Researcher: The target is phosphoenolpyruvate carboxykinase, or a portion of it: MAKRLWSVFTEDMDHCYFSGSPYVERHHIFEGRQGYKEKSENRGFVIPLRYDLHPNGASFKATPENQQIDDKLKRMAQEYYEAHYGSREQFRQEFGRNYLD

The starting design is a 91-residue minibinder: MDEEVKKLIKYANRVFEYYEDYVKENPPYGEDAERNLRLFLKDVEFYIKMFRKAAKRNPEARKYLSGLKKIYREAKRKLREVRRRRREENR

Computed backbone of the complex, before any changes:
């Protein structure tokens, strides 16, 4: 059976978390070479975004609003991690850096 | 209140918040701005169609329809402005 993507931030995976758009992709908040995509899936750090807001999508460009959304998502995920999963140092070790002050 | 109308209102409120934060206050420009505004207008059109049906029997939905139409006009003006600026930059 295929693993179903889930989110700690919303049960509604069919509408954009920020814009309300019904035209979405499921975005992994952390991804890259260090296995962060799988780590995001395991922690529920997945969120529905309109496809042009998806930082690693084929259409993605670094605009002020895309950068603000990416920064916000990473801060939200670290806040959730520290409240539910582990310490700030554990987060840094798992996801490679600190996004909170 | 009907559950479907409650969901439409929830989504419309996200559209209004997104408009305030990322269209009105921090307006985009350039090629990505045009695409962003086109996609935003597509979302607003979708909800205008949904709220036209809901507004026939629900007064609160009528207020949301009016708000959606207002931000549609404002975002459309911003899109025209972005397109004009790009033409001027290409001279």
């Amino acid at each position: 059976m295929a693993k179903r993507l889930w989110s700690v931030f919303t049960e509604d995976m069919d509408h954009c978390y920020f814009s309300g758009s019904p035209y979405v992709e499921r975005h992994h908040i952390f991804e890259g070479r260090q296995g962060y995509k799988e780590k995001s899936e395991n922690r529920g750090f997945v969120i529905p975004l309109r496809y042009d807001l998806h930082p690693n999508g084929a259409s993605f460009k670094a605009t002020p609003e895309n950068q603000q959304i990416d920064d916000k998502l990473k801060r939200m995920a670290q806040e959730y991690y520290e409240a539910h999963y582990g310490s700030r140092e554990q987060f840094r070790q798992e996801f490679g850096r600190n996004y909170l002050d | 209140m009907d559950e479907e109308v409650k969901k439409l209102i929830k989504y419309a409120n996200r559209v209004f918040e997104y408009y305030e934060d990322y269209v009105k206050e921090n307006p985009p420009y350039g090629e990505d701005a045009e695409r962003n505004l086109r996609l935003f207008l597509k979302d607003v059109e979708f909800y205008i169609k949904m709220f036209r049906k809901a507004a026939k029997r629900n007064p609160e939905a009528r207020k949301y329809l009016s708000g959606l139409k207002k931000i549609y006009r404002e975002a459309k003006r911003k899109l025209r402005e972005v397109r004009r600026r790009r033409r001027e930059e290409n001279r």

How does it sit?

Modeller: It has no reliably predicted position on the target. Every structure and binding outcome here is an in silico prediction, with nothing measured. Mutations always refer to the binder, and each variant is compared with the incumbent, the best design so far.

Researcher: What does Y18L do, in helix 1?

Modeller: It is predicted to be deleterious. Leucine replaces an aromatic ring with a smaller, branched group, but neither version docks convincingly, so contacts offer no explanation.

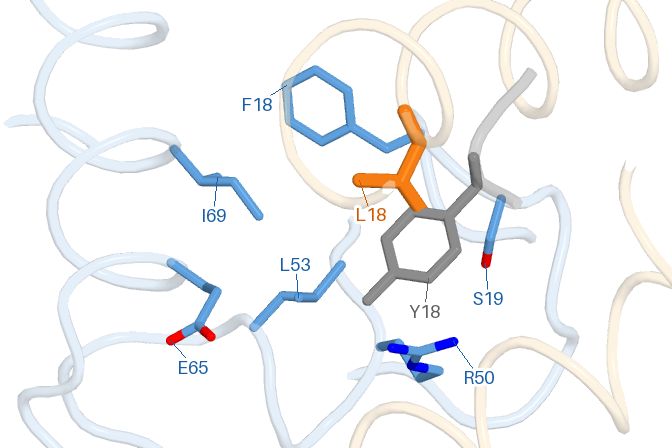
Y18L near target Phe18, Ser19, Arg50 and Leu53, with the old side chain gray, the new one orange and target residues blue. These views use one predicted model apiece and draw its polar contacts as dashes; the text follows the consensus of the predictions, so the two can differ.

Researcher: And Y11Q, Y18I and Y22G together?

Modeller: The combination is predicted to be deleterious. Helix 1 loses three rings, and glycine tends to loosen helices, but placement stays uncertain and no single mutation can be blamed.

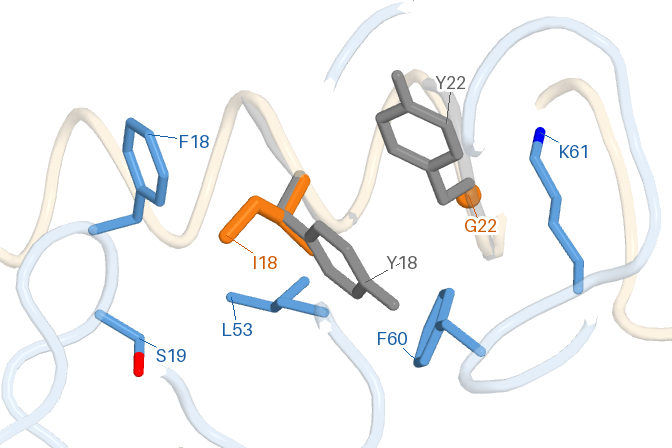
Y18I and Y22G near target Phe18, Ser19 and Leu53, with the old binder superimposed on the new pose.

Researcher: What about R35N and D43E, in helix 2?

Modeller: The predicted effect is deleterious. One removes a positive charge and the other lengthens an acid; without a dependable pose, the cause is unclear.

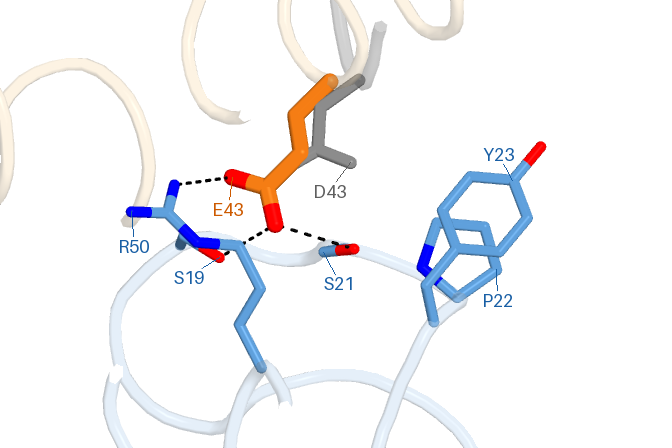
D43E near target Ser21, Pro22 and Arg50.

Researcher: K42M, on the same helix?

Modeller: That is predicted to be neutral. The uncharged methionine lies against target Tyr23, a reasonable partner, but the incumbent keeps its place.

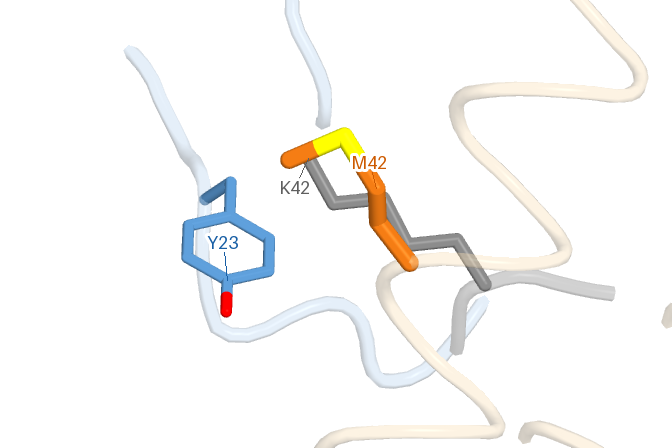
K42M beside target Tyr23.

Researcher: How about P28N in the loop, with D43K and F46I in helix 2?

Modeller: This variant is predicted to be deleterious. It frees the loop backbone, reverses a charge and removes a ring, with no trustworthy contacts to show which matters.

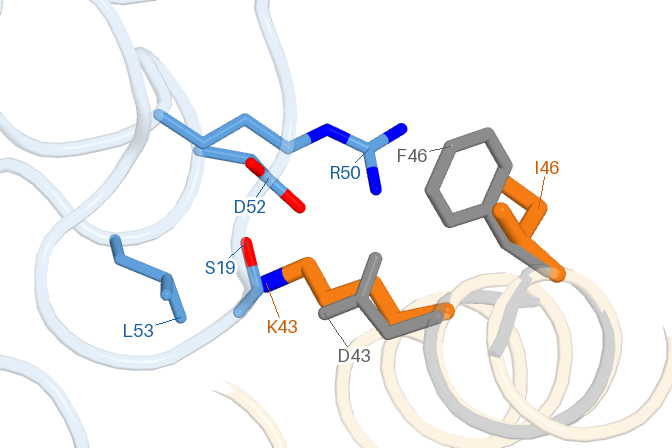
D43K and F46I near target Arg50, Asp52 and Leu53, with the old binder superimposed on the new pose.

Researcher: Y18M, with D32W and R35Q in helix 2?

Modeller: These are also predicted to be deleterious. A ring gives way to a flexible chain and two charges disappear, but the docking remains too uncertain to interpret.

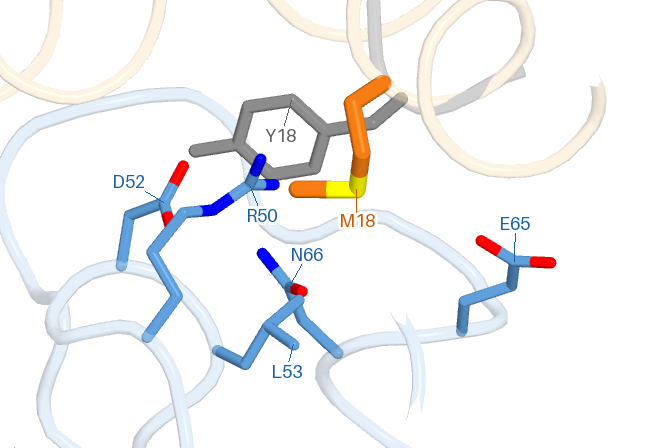
Y18M near target Arg50, Asp52 and Leu53, with the old binder superimposed on the new pose.

Researcher: What does F40T do, in helix 2?

Modeller: It is predicted to be beneficial and becomes the incumbent. The binder now has a defined pose, with Thr40 just grazing target Arg50. So light a contact hardly explains the gain; perhaps the bulky phenylalanine obstructs this docking.

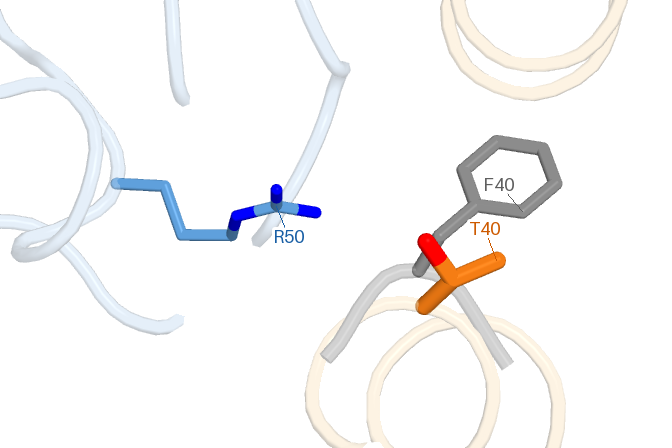
F40T beside target Arg50.

Researcher: With Thr40 in place, what about Y11F and V15I in helix 1?

Modeller: The pair is predicted to be deleterious. Phe11 still rests against target Asp12 and His15 but lacks the hydroxyl that hydrogen-bonds to both, a plausible cost. Val15 brushes target Ser19 and Gly20, whereas Ile15 brushes only Ser19.

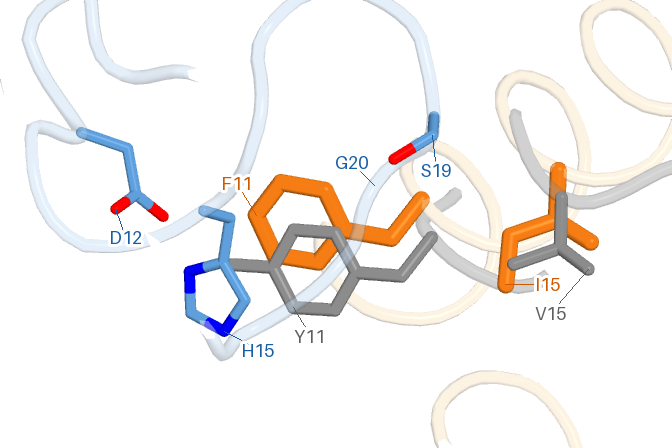
Y11F and V15I near target Asp12, His15, Ser19 and Gly20.

Researcher: N26K in the loop, with N36D and F46L in helix 2?

Modeller: Together they are predicted to be deleterious. Asp36 turns a hydrogen bond with target Arg50 into a salt bridge, but sits near target Asp52, so repulsion may offset it. Position 26 still skims target Glu65, and Leu46 keeps the contact with target Pro22.

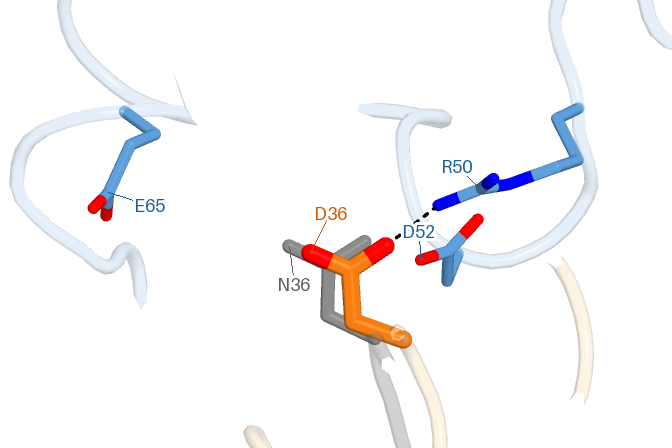
N36D near target Arg50, Asp52 and Glu65.

Researcher: And D43L alone?

Modeller: It is predicted to be strongly deleterious. Asp43 nestles against target Ser21, hydrogen-bonds to it and forms a salt bridge with target Arg50. Leucine can make neither bond, and the defined pose is lost, suggesting that this acid anchors helix 2.

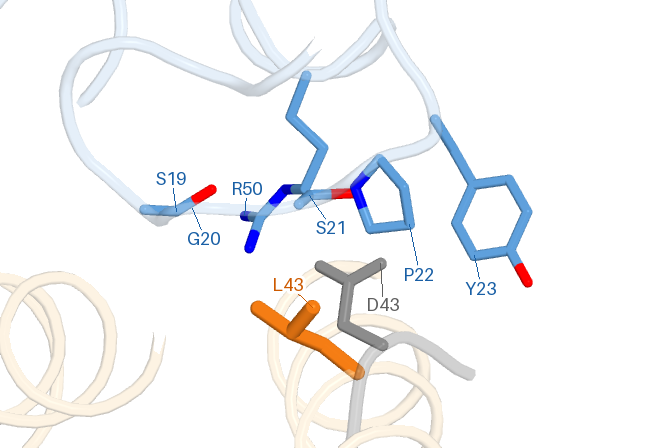
D43L near target Ser21 and Arg50.

Researcher: What about N36L?

Modeller: The prediction is neutral, so the incumbent stands. A hydrogen bond to target Arg50 becomes a glancing contact. Evidently that arginine's partners are not equally important.

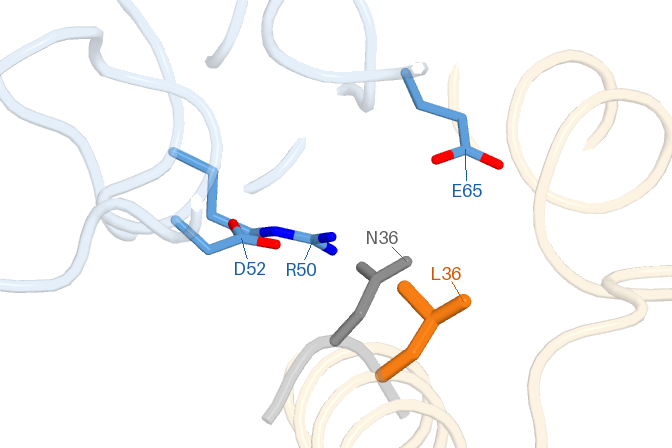
N36L near target Arg50 and Asp52.

Researcher: D32S and F46Y, both in helix 2?

Modeller: They are predicted to be beneficial, and both carry forward. Ser32 keeps the contact with target Thr63 while shedding a negative charge, which may suit the nearby target Glu65. Tyr46 stays against target Pro22 and also reaches Tyr23. Elsewhere, binder Tyr18 meets target Arg50, binder Arg35 meets target Asp52, and binder Asn26 hydrogen-bonds to target Glu65, though binder Leu39 leaves target Tyr51. Neither mutation can take sole credit.

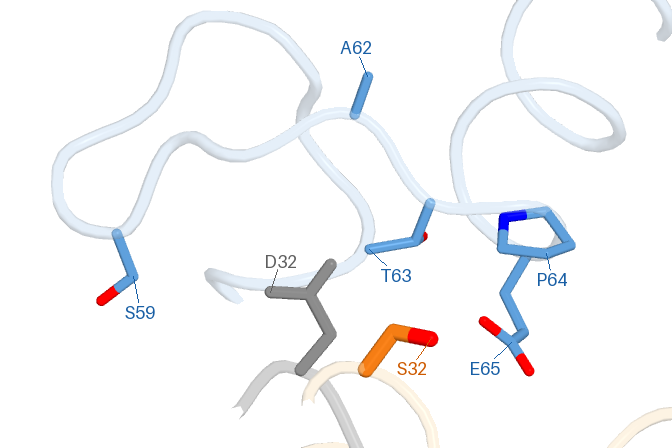
D32S near target Thr63 and Glu65.

Researcher: What does Y22F do, in helix 1?

Modeller: It is predicted to be neutral and is not kept. The ring moves from target Ile69 to Glu65 and Gln68, apparently an even exchange.

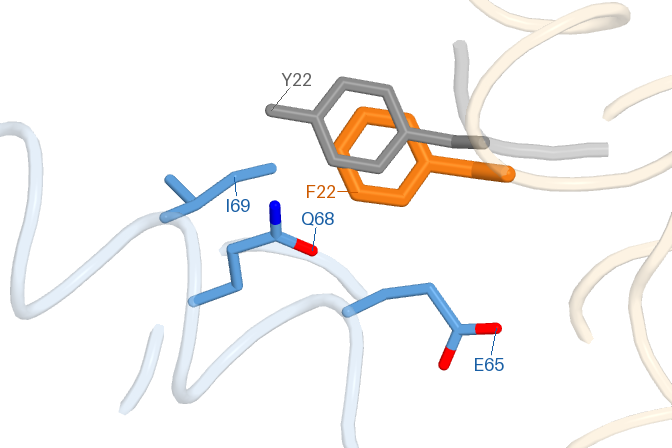
Y22F near target Glu65, Gln68 and Ile69.

Researcher: Y18F, with N26I and G30S in the loop?

Modeller: This trio is predicted to be beneficial and becomes the incumbent. Binder Phe18 stays against target Phe18, Ser19 and Leu53, a partly hydrophobic patch, while giving up tyrosine's contact and hydrogen bond with target Arg50. Ile26 leans on target Glu65 instead of hydrogen-bonding to it, and Ser30 bonds to that glutamate where glycine makes no steady contact.

Binder Ser32 also gains a hydrogen bond to target Glu65, and binder Tyr22 gains one to its backbone. Binder Leu39 regains target Tyr51, while a bond from binder Thr40 to target Arg50 is lost. The network around the glutamate may drive the gain, but no mutation is isolated.

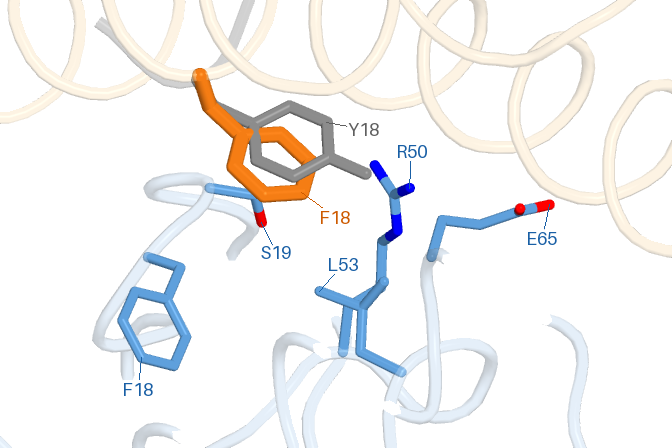
Y18F near target Phe18, Ser19, Arg50 and Leu53.

Researcher: And Y22F on this background?

Modeller: Again it is predicted to be neutral, and tyrosine stays. Phenylalanine keeps contact with target Glu65 and Ile69 but loses Leu53 and the hydrogen bonds to Asn66 and the Glu65 backbone. Binder Ser30 loses its bond to target Glu65, and binder Leu39 leaves target Tyr51. Helix 1 may compensate: its Tyr11 settles against target Asp12, while its Val15 meets target Gly20 and forms a backbone hydrogen bond with Ser19.

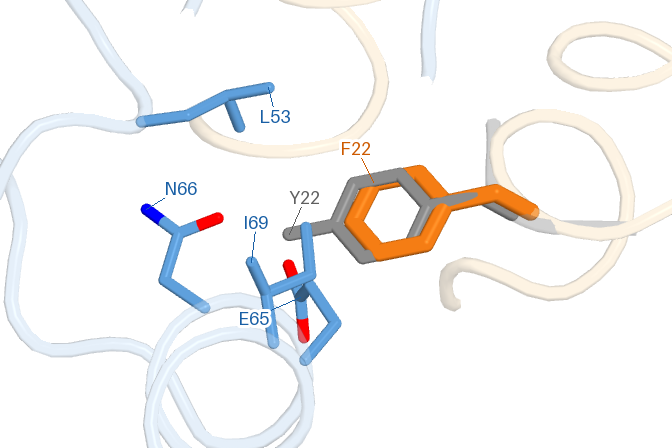
Y22F near target Leu53, Glu65, Asn66 and Ile69.

Researcher: P27R in the loop, with D43A and Y47F in helix 2?

Modeller: The predicted effect is strongly deleterious. Ala43 still touches target Ser21 but loses that hydrogen bond and the salt bridge to target Arg50. Phe47 lies against target Gly20 and Pro22 without tyrosine's bond to the Gly20 backbone. Arg27 loses proline's faint contact with target Glu65. Hydrogen bonds also disappear from binder Arg14 to target Cys16, and from binder Tyr22 and Ser30 to target Glu65. Given D43L, losing the aspartate is the likeliest cause, though the others may contribute.

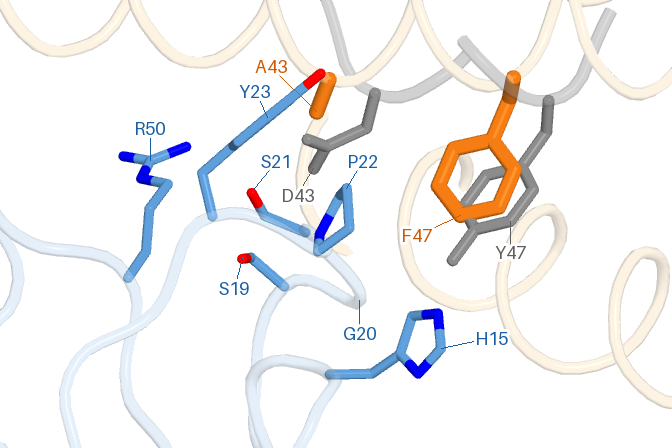
D43A and Y47F near target Gly20, Ser21, Pro22 and Arg50.

Researcher: R14K in helix 1, with N36L?

Modeller: These are predicted to be deleterious. Lys14 still touches target Gly20, but its hydrogen bond goes to the backbone of target Tyr17 instead of Cys16. Position 36 grazes target Arg50, Asp52 and Leu53 either way. Binder Thr40 regains its bond to target Arg50, while binder Tyr22 loses hold of target Glu65. N36L alone is neutral on an earlier background, which casts suspicion on the lysine without settling it.

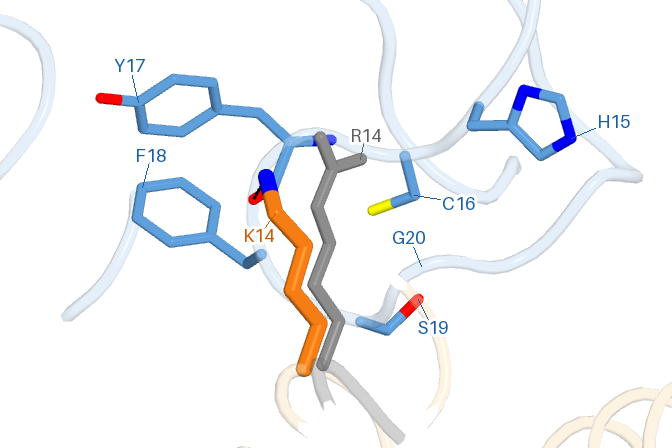
R14K near target Cys16, Tyr17 and Gly20.

Researcher: Which design is best overall?

Modeller: The one carrying Y18F, N26I, G30S, D32S, F40T and F46Y. It has a confidently modelled interface and is predicted to bind far better than the start: MDEEVKKLIKYANRVFEFYEDYVKEIPPYSESAERNLRLTLKDVEYYIKMFRKAAKRNPEARKYLSGLKKIYREAKRKLREVRRRRREENR

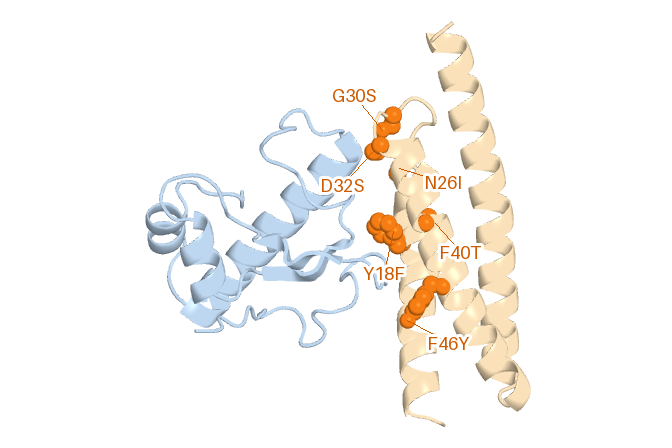
The final complex, with the target pale blue, the binder pale orange and side chains that differ from the start as orange spheres.

Researcher: What does this target want from a binder?

Modeller: The predictions most clearly favor aspartate at binder position 43, linking target Ser21 and Arg50, and a small threonine over phenylalanine at 40. Around them, binder Tyr46 and Tyr47 cover target Pro22, with Tyr47 also bonding to the Gly20 backbone. Binder Arg35, Leu39 and Lys42 add contacts with target Asp52, Tyr51 and Tyr23, respectively.

On helix 1, they favor the hydrogen-bonding Tyr11 and Arg14, an aromatic ring at 18 against target Phe18 and Leu53, and either tyrosine or phenylalanine at 22. Target Glu65 appears to suit small hydroxyl donors at binder positions 30 and 32, with isoleucine alongside at 26.

Above all, they argue against replacing Asp43. More tentatively, since the evidence comes from combined mutations, avoid an acid at binder position 36 beside target Asp52, and keep the hydroxyls of binder Tyr11 and Tyr47. Non-aromatic residues at 18 also look unfavorable, though that evidence comes only from designs whose placement is uncertain.